# Variants of an antibody Fv against an Immunity protein 63 domain-containing protein

The starting design was an antibody Fv modelled against an Immunity protein 63 domain-containing protein from Eubacteriales.

Starting design: VH: QVQLVQSGAEVKKPGASVKVSCKAFGYDFEYLIIHWVRQAPGQGLEWVGWILLEDGETNYAQKFQGRVTMTRDTSISTAYMELSRLRSDDTAVYYCARKRSDGLEINIWGQGTMVTVSS VL: DIQMTQSPSSVSASVGDRVTIACRASESSTFTFNWYQQRPGKAPQLLIYAGQLLASGVPSRFSGSGSGTDFTLTINSLQPEDFATYYCQQLKNDLYTFGGGTKLEIK

Target sequence: MNAKECMIEADKLLQKWSCYSIENRRYIEKIFNGSNRYDMMLNVDVMQKQAKIYVLERGVTIYEYRTERKEIVIYAVLRDIIGIISDTFIRDSYVDEKGYLHFTENVSNYRKKIADEAFSLMGEPYNEWNRQGIFYLGF

Folding the sequences together gives this model.
Amino acid sequence: MNAKECMIEADKLLQKWSCYSIENRRYIEKIFNGSNRYDMMLNVDVMQKQAKIYVLERGVTIYEYRTERKEIVIYAVLRDIIGIISDTFIRDSYVDEKGYLHFTENVSNYRKKIADEAFSLMGEPYNEWNRQGIFYLGF
Amino acid sequence: QVQLVQSGAEVKKPGASVKVSCKAFGYDFEYLIIHWVRQAPGQGLEWVGWILLEDGETNYAQKFQGRVTMTRDTSISTAYMELSRLRSDDTAVYYCARKRSDGLEINIWGQGTMVTVSS
Amino acid sequence: DIQMTQSPSSVSASVGDRVTIACRASESSTFTFNWYQQRPGKAPQLLIYAGQLLASGVPSRFSGSGSGTDFTLTINSLQPEDFATYYCQQLKNDLYTFGGGTKLEIK
């Protein structure tokens, strides 16, 4: 596997979802930009036999996954992008006319509904992995 | 707190070109996208296209492909729309608008620029 | 490109009435469906985004509902200031399409 193949495939899958936009494609390019590691966002380094999927906080790795499977790299990218887009729909539900935060009790259900729609368009194995709730090294 | 201010009304002859400007005021986030939407007298809204101010990438509605060019000058926070080979049915109010940087919807509109194409 | 069918093209109603405007898209997308209000001589203003969420400053008498391809805008207890034209709008991957509009006239 190589980084360019992973980016192209993630972009192709996400293009099936109407919420995916040019800003998100620019963000995917940053995920795979190994010369500029980005704080508090997903980073992916693709090496000869495996990929490293990780998040930094102030230069310290706080999450790290290593895999030889291209589909796991793609899934991590899909989940990150879908999560970012999903959060844009929740932000404006946070403040009522009195200035109080207005979370619906179903915020996590709303996030799930959005993710389920997006992943139904991404196809297998990503749709099934989303239905199983795979977020970590559960592979 | 973000405002979009457009250039003044234009009168053009058929076959000419028009260039409308849209200046953004206020605090802007990176990746600002400026949309152009037109409205002929008594008619509905018609999306023309958008430009990403960061790098100048554009996306045009099929109907305008080949006649519209969108550009920007980031040093003065200004977007431009140029429409060539004008016809009488290009007579419309041309709006610039922006979407939220943290959303998908258009929510800030310029005041509109009337472009009249007549012989 | 997405085809948008908006109905009715015009409606006449009295202050205090409940008005419903319908929009149908040729392609399904719940979260990329928006509604705009345009008063005579003014630029459009966002009313509803993501199918059902009220934009800032929009009165609670406005509501959006629907999913997939079929969406409605409802105005409860119509006010004189609601005299305007209403547009649905959908986006798909940075491509934007407006409905034909519904002119709301107050009797």

All structures, and all changes in binding, were computed rather than measured. Numbering is sequential along each chain, and residues without a VH or VL label belong to the target.

VL N93 hydrogen-bonded to the backbone in and around the W17–S21 loop, while VL T32 and VL K92 rested against S18. VL F31 and VH L104 reached a hydrophobic, helical surface around F89. Salt bridges joined VH D55 and VH E57 to R26, VH K99 to E23, and VH R100 to D92.

## 1. VL Y49P + VL L91K

VL Y49P + VL L91K scored above the start and became the working design. The framework proline gave up the tyrosine's hydrogen bond to D92. In CDR-L3, where leucine had only grazed S18, lysine donated a hydrogen bond to the C19 backbone. That bond may have helped, but contacts also shifted elsewhere, and neither mutation was tested alone.

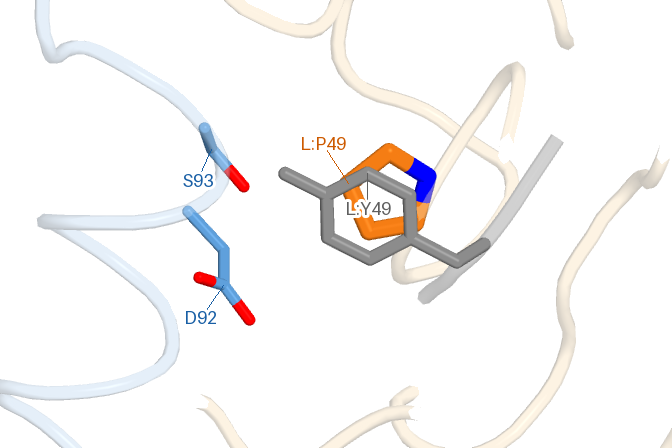
VL Y49P near D92 and S93, with the old side chain gray, the new one orange and target residues blue. Throughout, dashed lines are the polar contacts of just the one model drawn; the discussion ignores those that don't recur across predictions.

## 2. VH D55I + VL A55I

Computed binding went down sharply with VH D55I + VL A55I. VH D55 had paired with R26, whereas VL A55 had hardly reached D92. Isoleucine cannot form that salt bridge, a plausible cost, but the variant could not be placed reliably on the target.

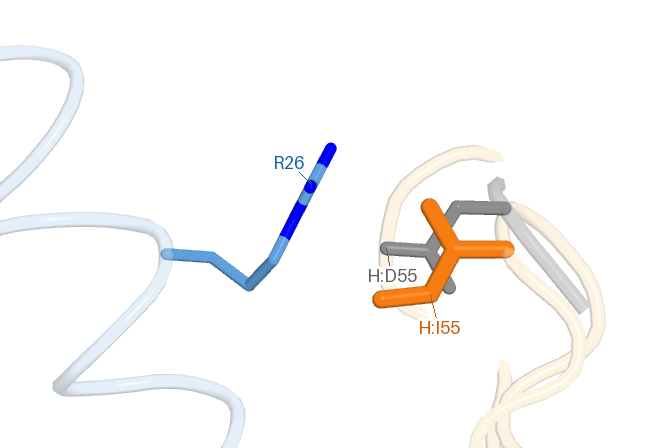
VH D55I beside R26.

## 3. VL K91L + VL K92S

VL K91L + VL K92S ranked far lower than the working design. The lysines had bonded to the C19 backbone and packed against S18, respectively. Leucine's side chain cannot donate a hydrogen bond and serine offers less surface, although the pose was too uncertain to confirm either explanation.

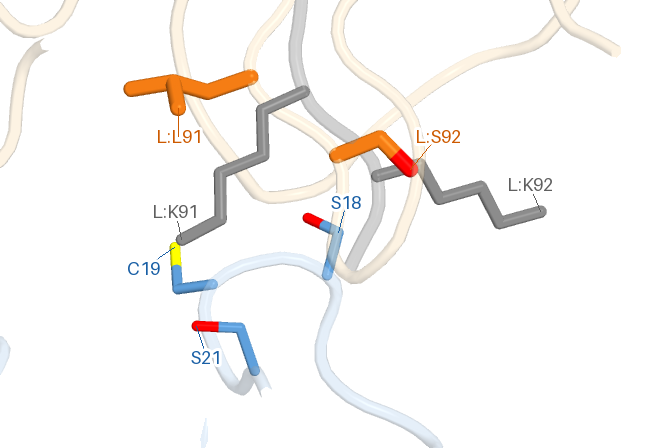
VL K91L + VL K92S laid onto the earlier pose, with S18, C19 and S21.

## 4. VH E105F

VH E105F was predicted to bind more tightly and was carried forward. The CDR-H3 glutamate had only brushed F89 and D92, while phenylalanine packed against F89. An aromatic ring probably suited this spot better than an acid lying between a hydrophobic residue and another acid.

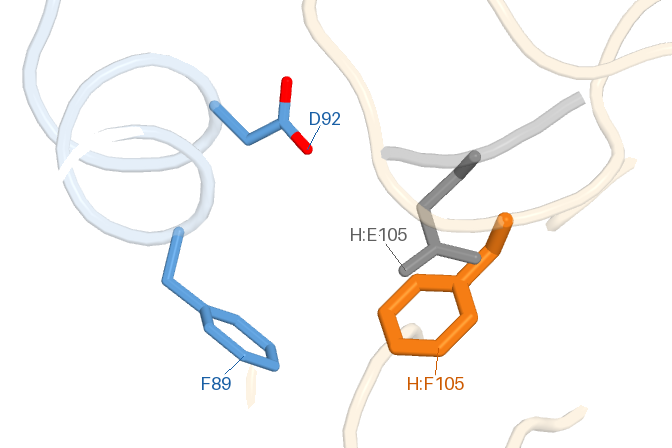
VH E105F with F89 and D92.

## 5. VL T30G

VL T30G scored far below the working design. Both residues made only marginal contact with E117, but VL N93 lost its hydrogen bonds to the backbone of Q15, W17 and S18. Glycine may have loosened CDR-L1 and disturbed the neighbouring CDR-L3.

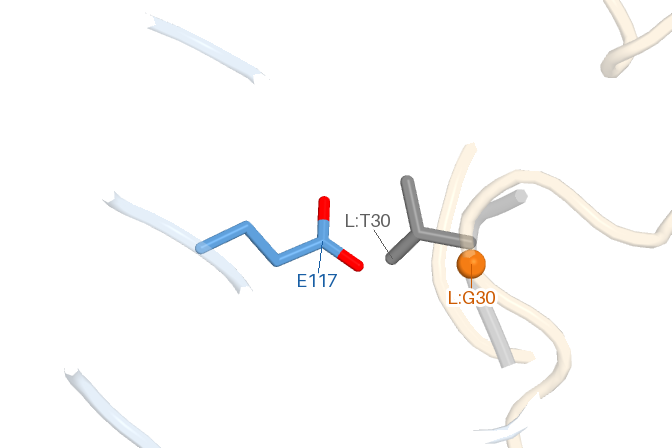
VL T30G near E117.

## 6. VL S28T + VL N93D

With VL S28T + VL N93D, predicted binding was much weaker. VL position 28 lost only a glancing contact with S18. VL N93 had bonded to Q15, W17, S18 and Y20, whereas aspartate scarcely reached Q15. This was the likelier cause, since a carboxylate cannot donate hydrogen bonds to backbone carbonyls as an amide does.

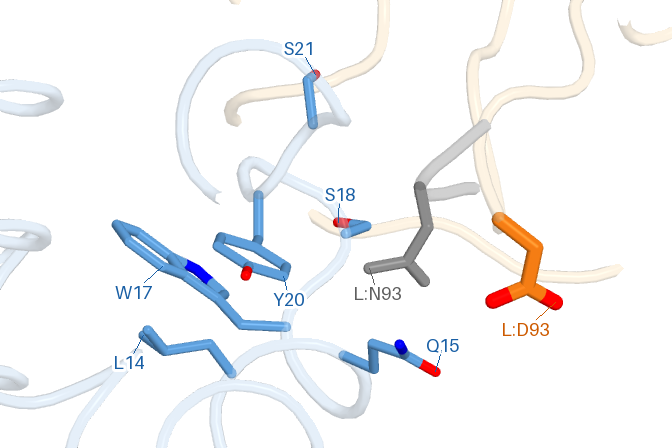
VL N93D with Q15, W17, S18 and Y20.

## 7. VH Y31D + VH L104V

VH Y31D + VH L104V ranked about level with the working design and was not kept. Aspartate lost the tyrosine's packing against E23, R26 and K30. Valine held T88 and F89, lost I85 and gained a hydrogen bond from its backbone to D92. Either the lost contacts mattered little or the changes offset each other.

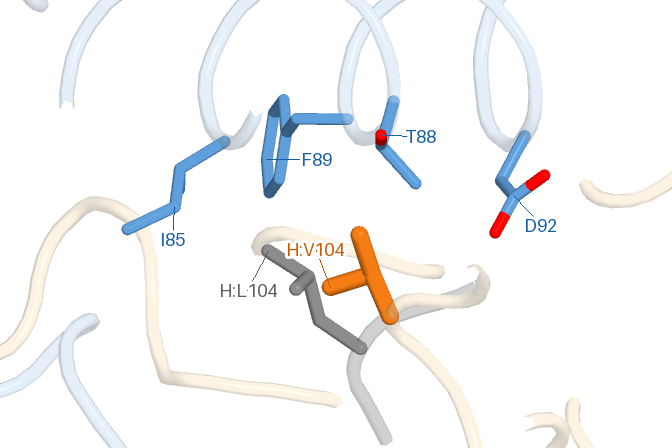
VH L104V among I85, T88, F89 and D92.

## 8. VH Y31D + VL K91L

Computed binding fell steeply for VH Y31D + VL K91L. This time aspartate replaced the tyrosine's packing with a salt bridge to K30. Leucine lost the lysine's bonds to the S18 and C19 backbone, and VL N93 lost its bond to the Q15 backbone. Because VH Y31D had been tolerated in variant 7, VL K91L was the stronger suspect.

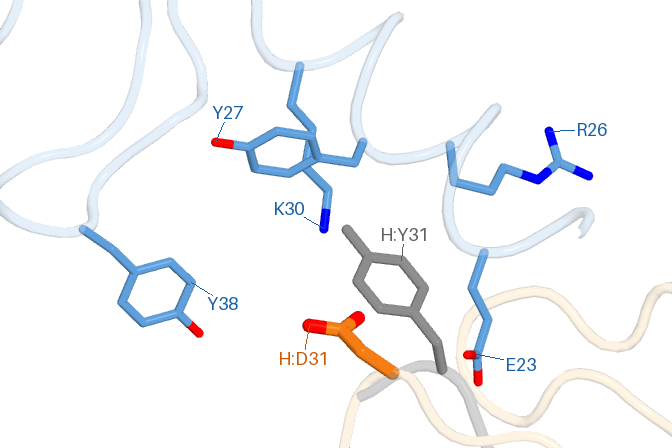
VH Y31D with E23, R26, Y27, K30 and Y38.

## 9. VH D55S + VH G103P

VH D55S + VH G103P scored below the working design. Serine lost the salt bridge to R26, as did VH E57, though VH E54 gained one. Proline, like glycine, only skimmed T88 and D92. Poorer charge pairing at R26 would also fit variant 2, but proline could have strained CDR-H3.

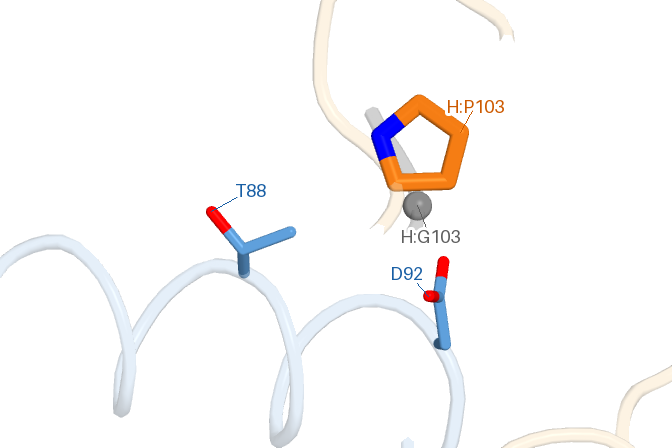
VH G103P near T88 and D92.

## 10. VH L104I + VL K91L

VH L104I + VL K91L was predicted to bind far more weakly. Isoleucine kept T88 and F89 but lost I85, as valine had in the neutral variant 7. That pointed again to VL K91L and the missing bonds to the S18 and C19 backbone. VL N93 also released the Q15 backbone.

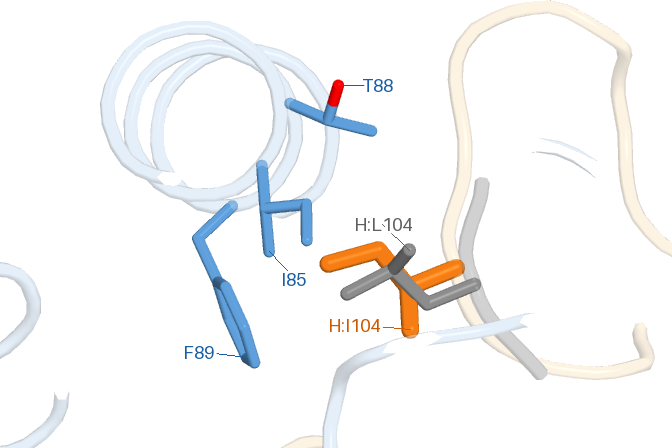
VH L104I with I85, T88 and F89.

## 11. VH D102A

VH D102A left computed binding essentially unchanged and was not retained. Aspartate had lain at the edge of T88 and D92, and alanine just reached T88, so the acid appeared to contribute little.

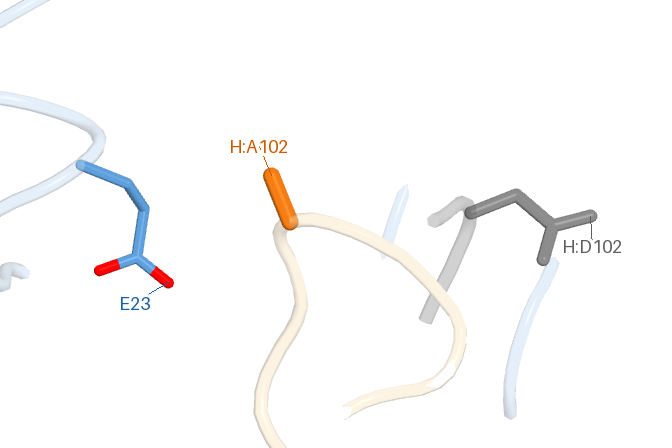
VH D102A near E23, with the old binder laid onto the new pose.

## 12. VH D102N + VL S56G

VH D102N + VL S56G ranked higher and became the working design. Unlike the loosely placed aspartate, asparagine hydrogen-bonded to N24, packed against I84 and T88, and bonded through its backbone to E23. VL position 56 went from no stable contact to grazing S93, and VH R100 regained a salt bridge to D92. The contacts suggested a better-seated CDR-H3, but the credit could not be divided.

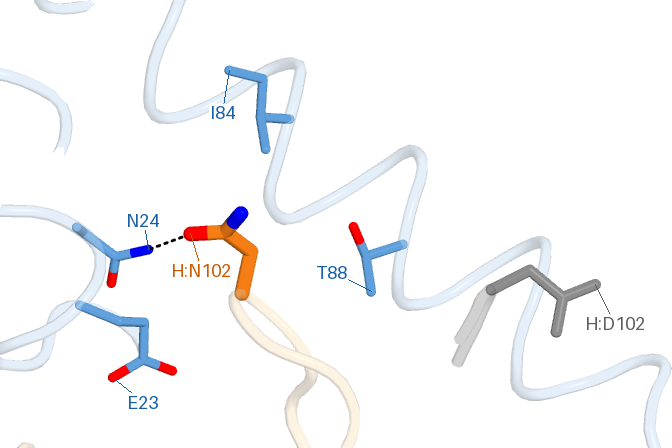
VH D102N with E23, N24, I84 and T88, the old binder laid onto the new pose.

## 13. VL T32A + VL K91I

VL T32A + VL K91I scored far below the new working design. Alanine still touched S18 but lost the threonine's hydrogen bond to it and its packing against C19. Isoleucine lost the lysine's bonds to the backbone of both residues. Removing donors from this loop probably weakened the modelled interface.

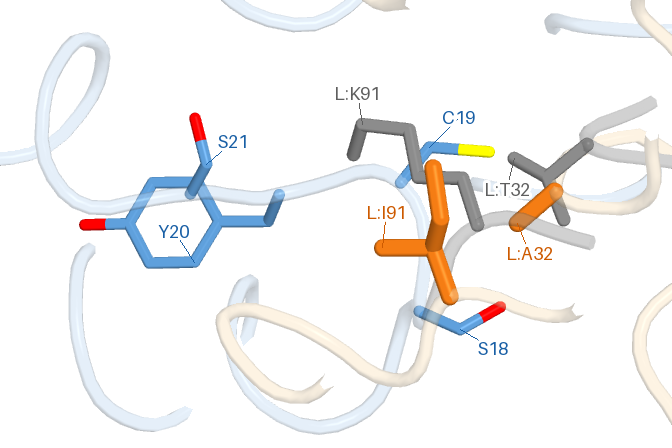
VL T32A + VL K91I beside S18, C19, Y20 and S21.

## 14. VH E57W + VL G56H

VH E57W + VL G56H scored about the same as the working design and was set aside. Tryptophan traded the R26 salt bridge for packing against I22, perhaps an even exchange. Histidine, like glycine, stayed peripheral, lightly touching S93, Y94 and V95.

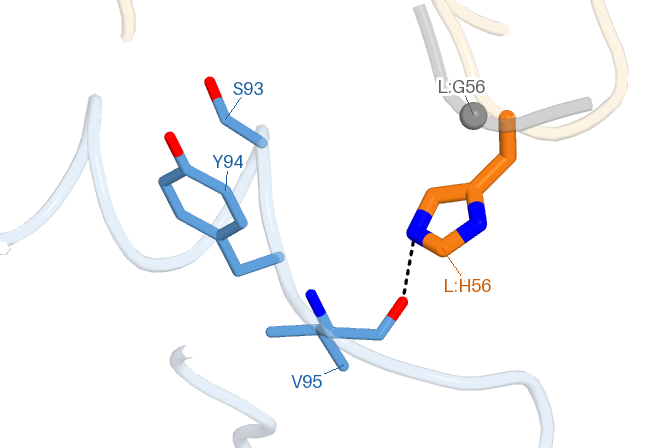
VL G56H with S93, Y94 and V95, the old binder laid onto the new pose.

## 15. VH N102G

Computed binding held steady with VH N102G, and asparagine stayed. Glycine lost the contacts with N24, I84 and T88 but kept the backbone bond to E23. Backbone placement therefore seemed more important than the side chain, consistent with aspartate and alanine having lacked that bond.

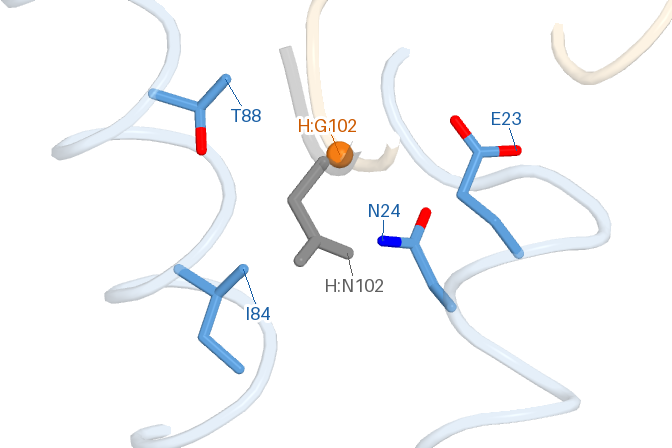
VH N102G with E23, N24, I84 and T88.

## 16. VL T32A + VL K91L

VL T32A + VL K91L ranked far lower than the working design. The hydrogen bonds from threonine to S18, and from lysine to the S18 and C19 backbone, gave way to faint contacts. As in variant 13, nonpolar side chains appeared poorly matched to this loop.

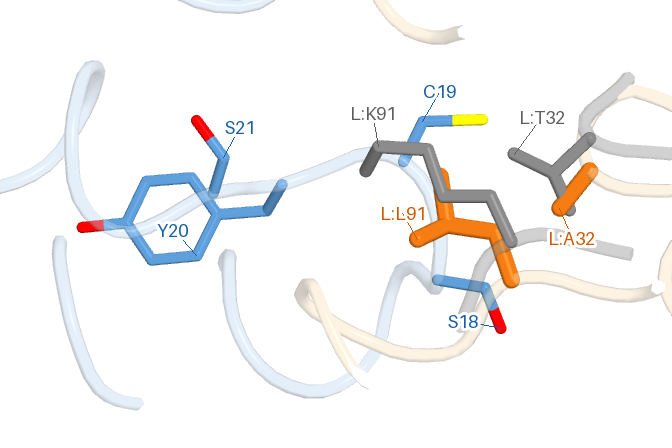
VL T32A + VL K91L beside S18, C19, Y20 and S21.

## The final design

Variant 12 was the best overall, carrying VH D102N + VH E105F and VL Y49P + VL S56G + VL L91K. It ranked far higher than the start, and its interface was predicted with confidence.

Final design: VH: QVQLVQSGAEVKKPGASVKVSCKAFGYDFEYLIIHWVRQAPGQGLEWVGWILLEDGETNYAQKFQGRVTMTRDTSISTAYMELSRLRSDDTAVYYCARKRSNGLFINIWGQGTMVTVSS VL: DIQMTQSPSSVSASVGDRVTIACRASESSTFTFNWYQQRPGKAPQLLIPAGQLLAGGVPSRFSGSGSGTDFTLTINSLQPEDFATYYCQQKKNDLYTFGGGTKLEIK

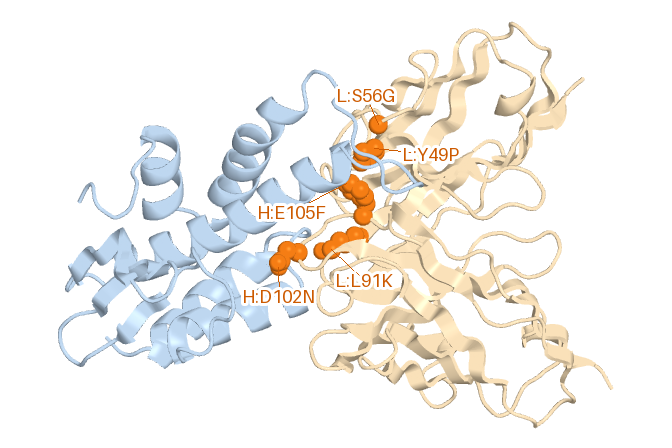
The final complex, with the target pale blue, the binder pale orange and side chains that differ from the start as orange spheres.

## What this target wants

The predictions favored hydrogen-bond donors facing the W17–S21 loop: threonine at VL 32, lysine at VL 91 and asparagine at VL 93. Every variant with a hydrophobic replacement for VL K91 ranked far lower, although each carried a second mutation.

Around F89 and Y110, they favored hydrophobic packing, most clearly from phenylalanine at VH 105, alongside VH L104, VL F31 and VL L53. They also appeared to favor an acid at VH 55 facing R26, and asparagine or glycine at VH 102, whose backbone reached E23.

The changes to avoid were nonpolar or acidic replacements for the loop's donors, loss of the acid at VH 55, and glycine at VL 30, a position that mattered despite hardly touching the target.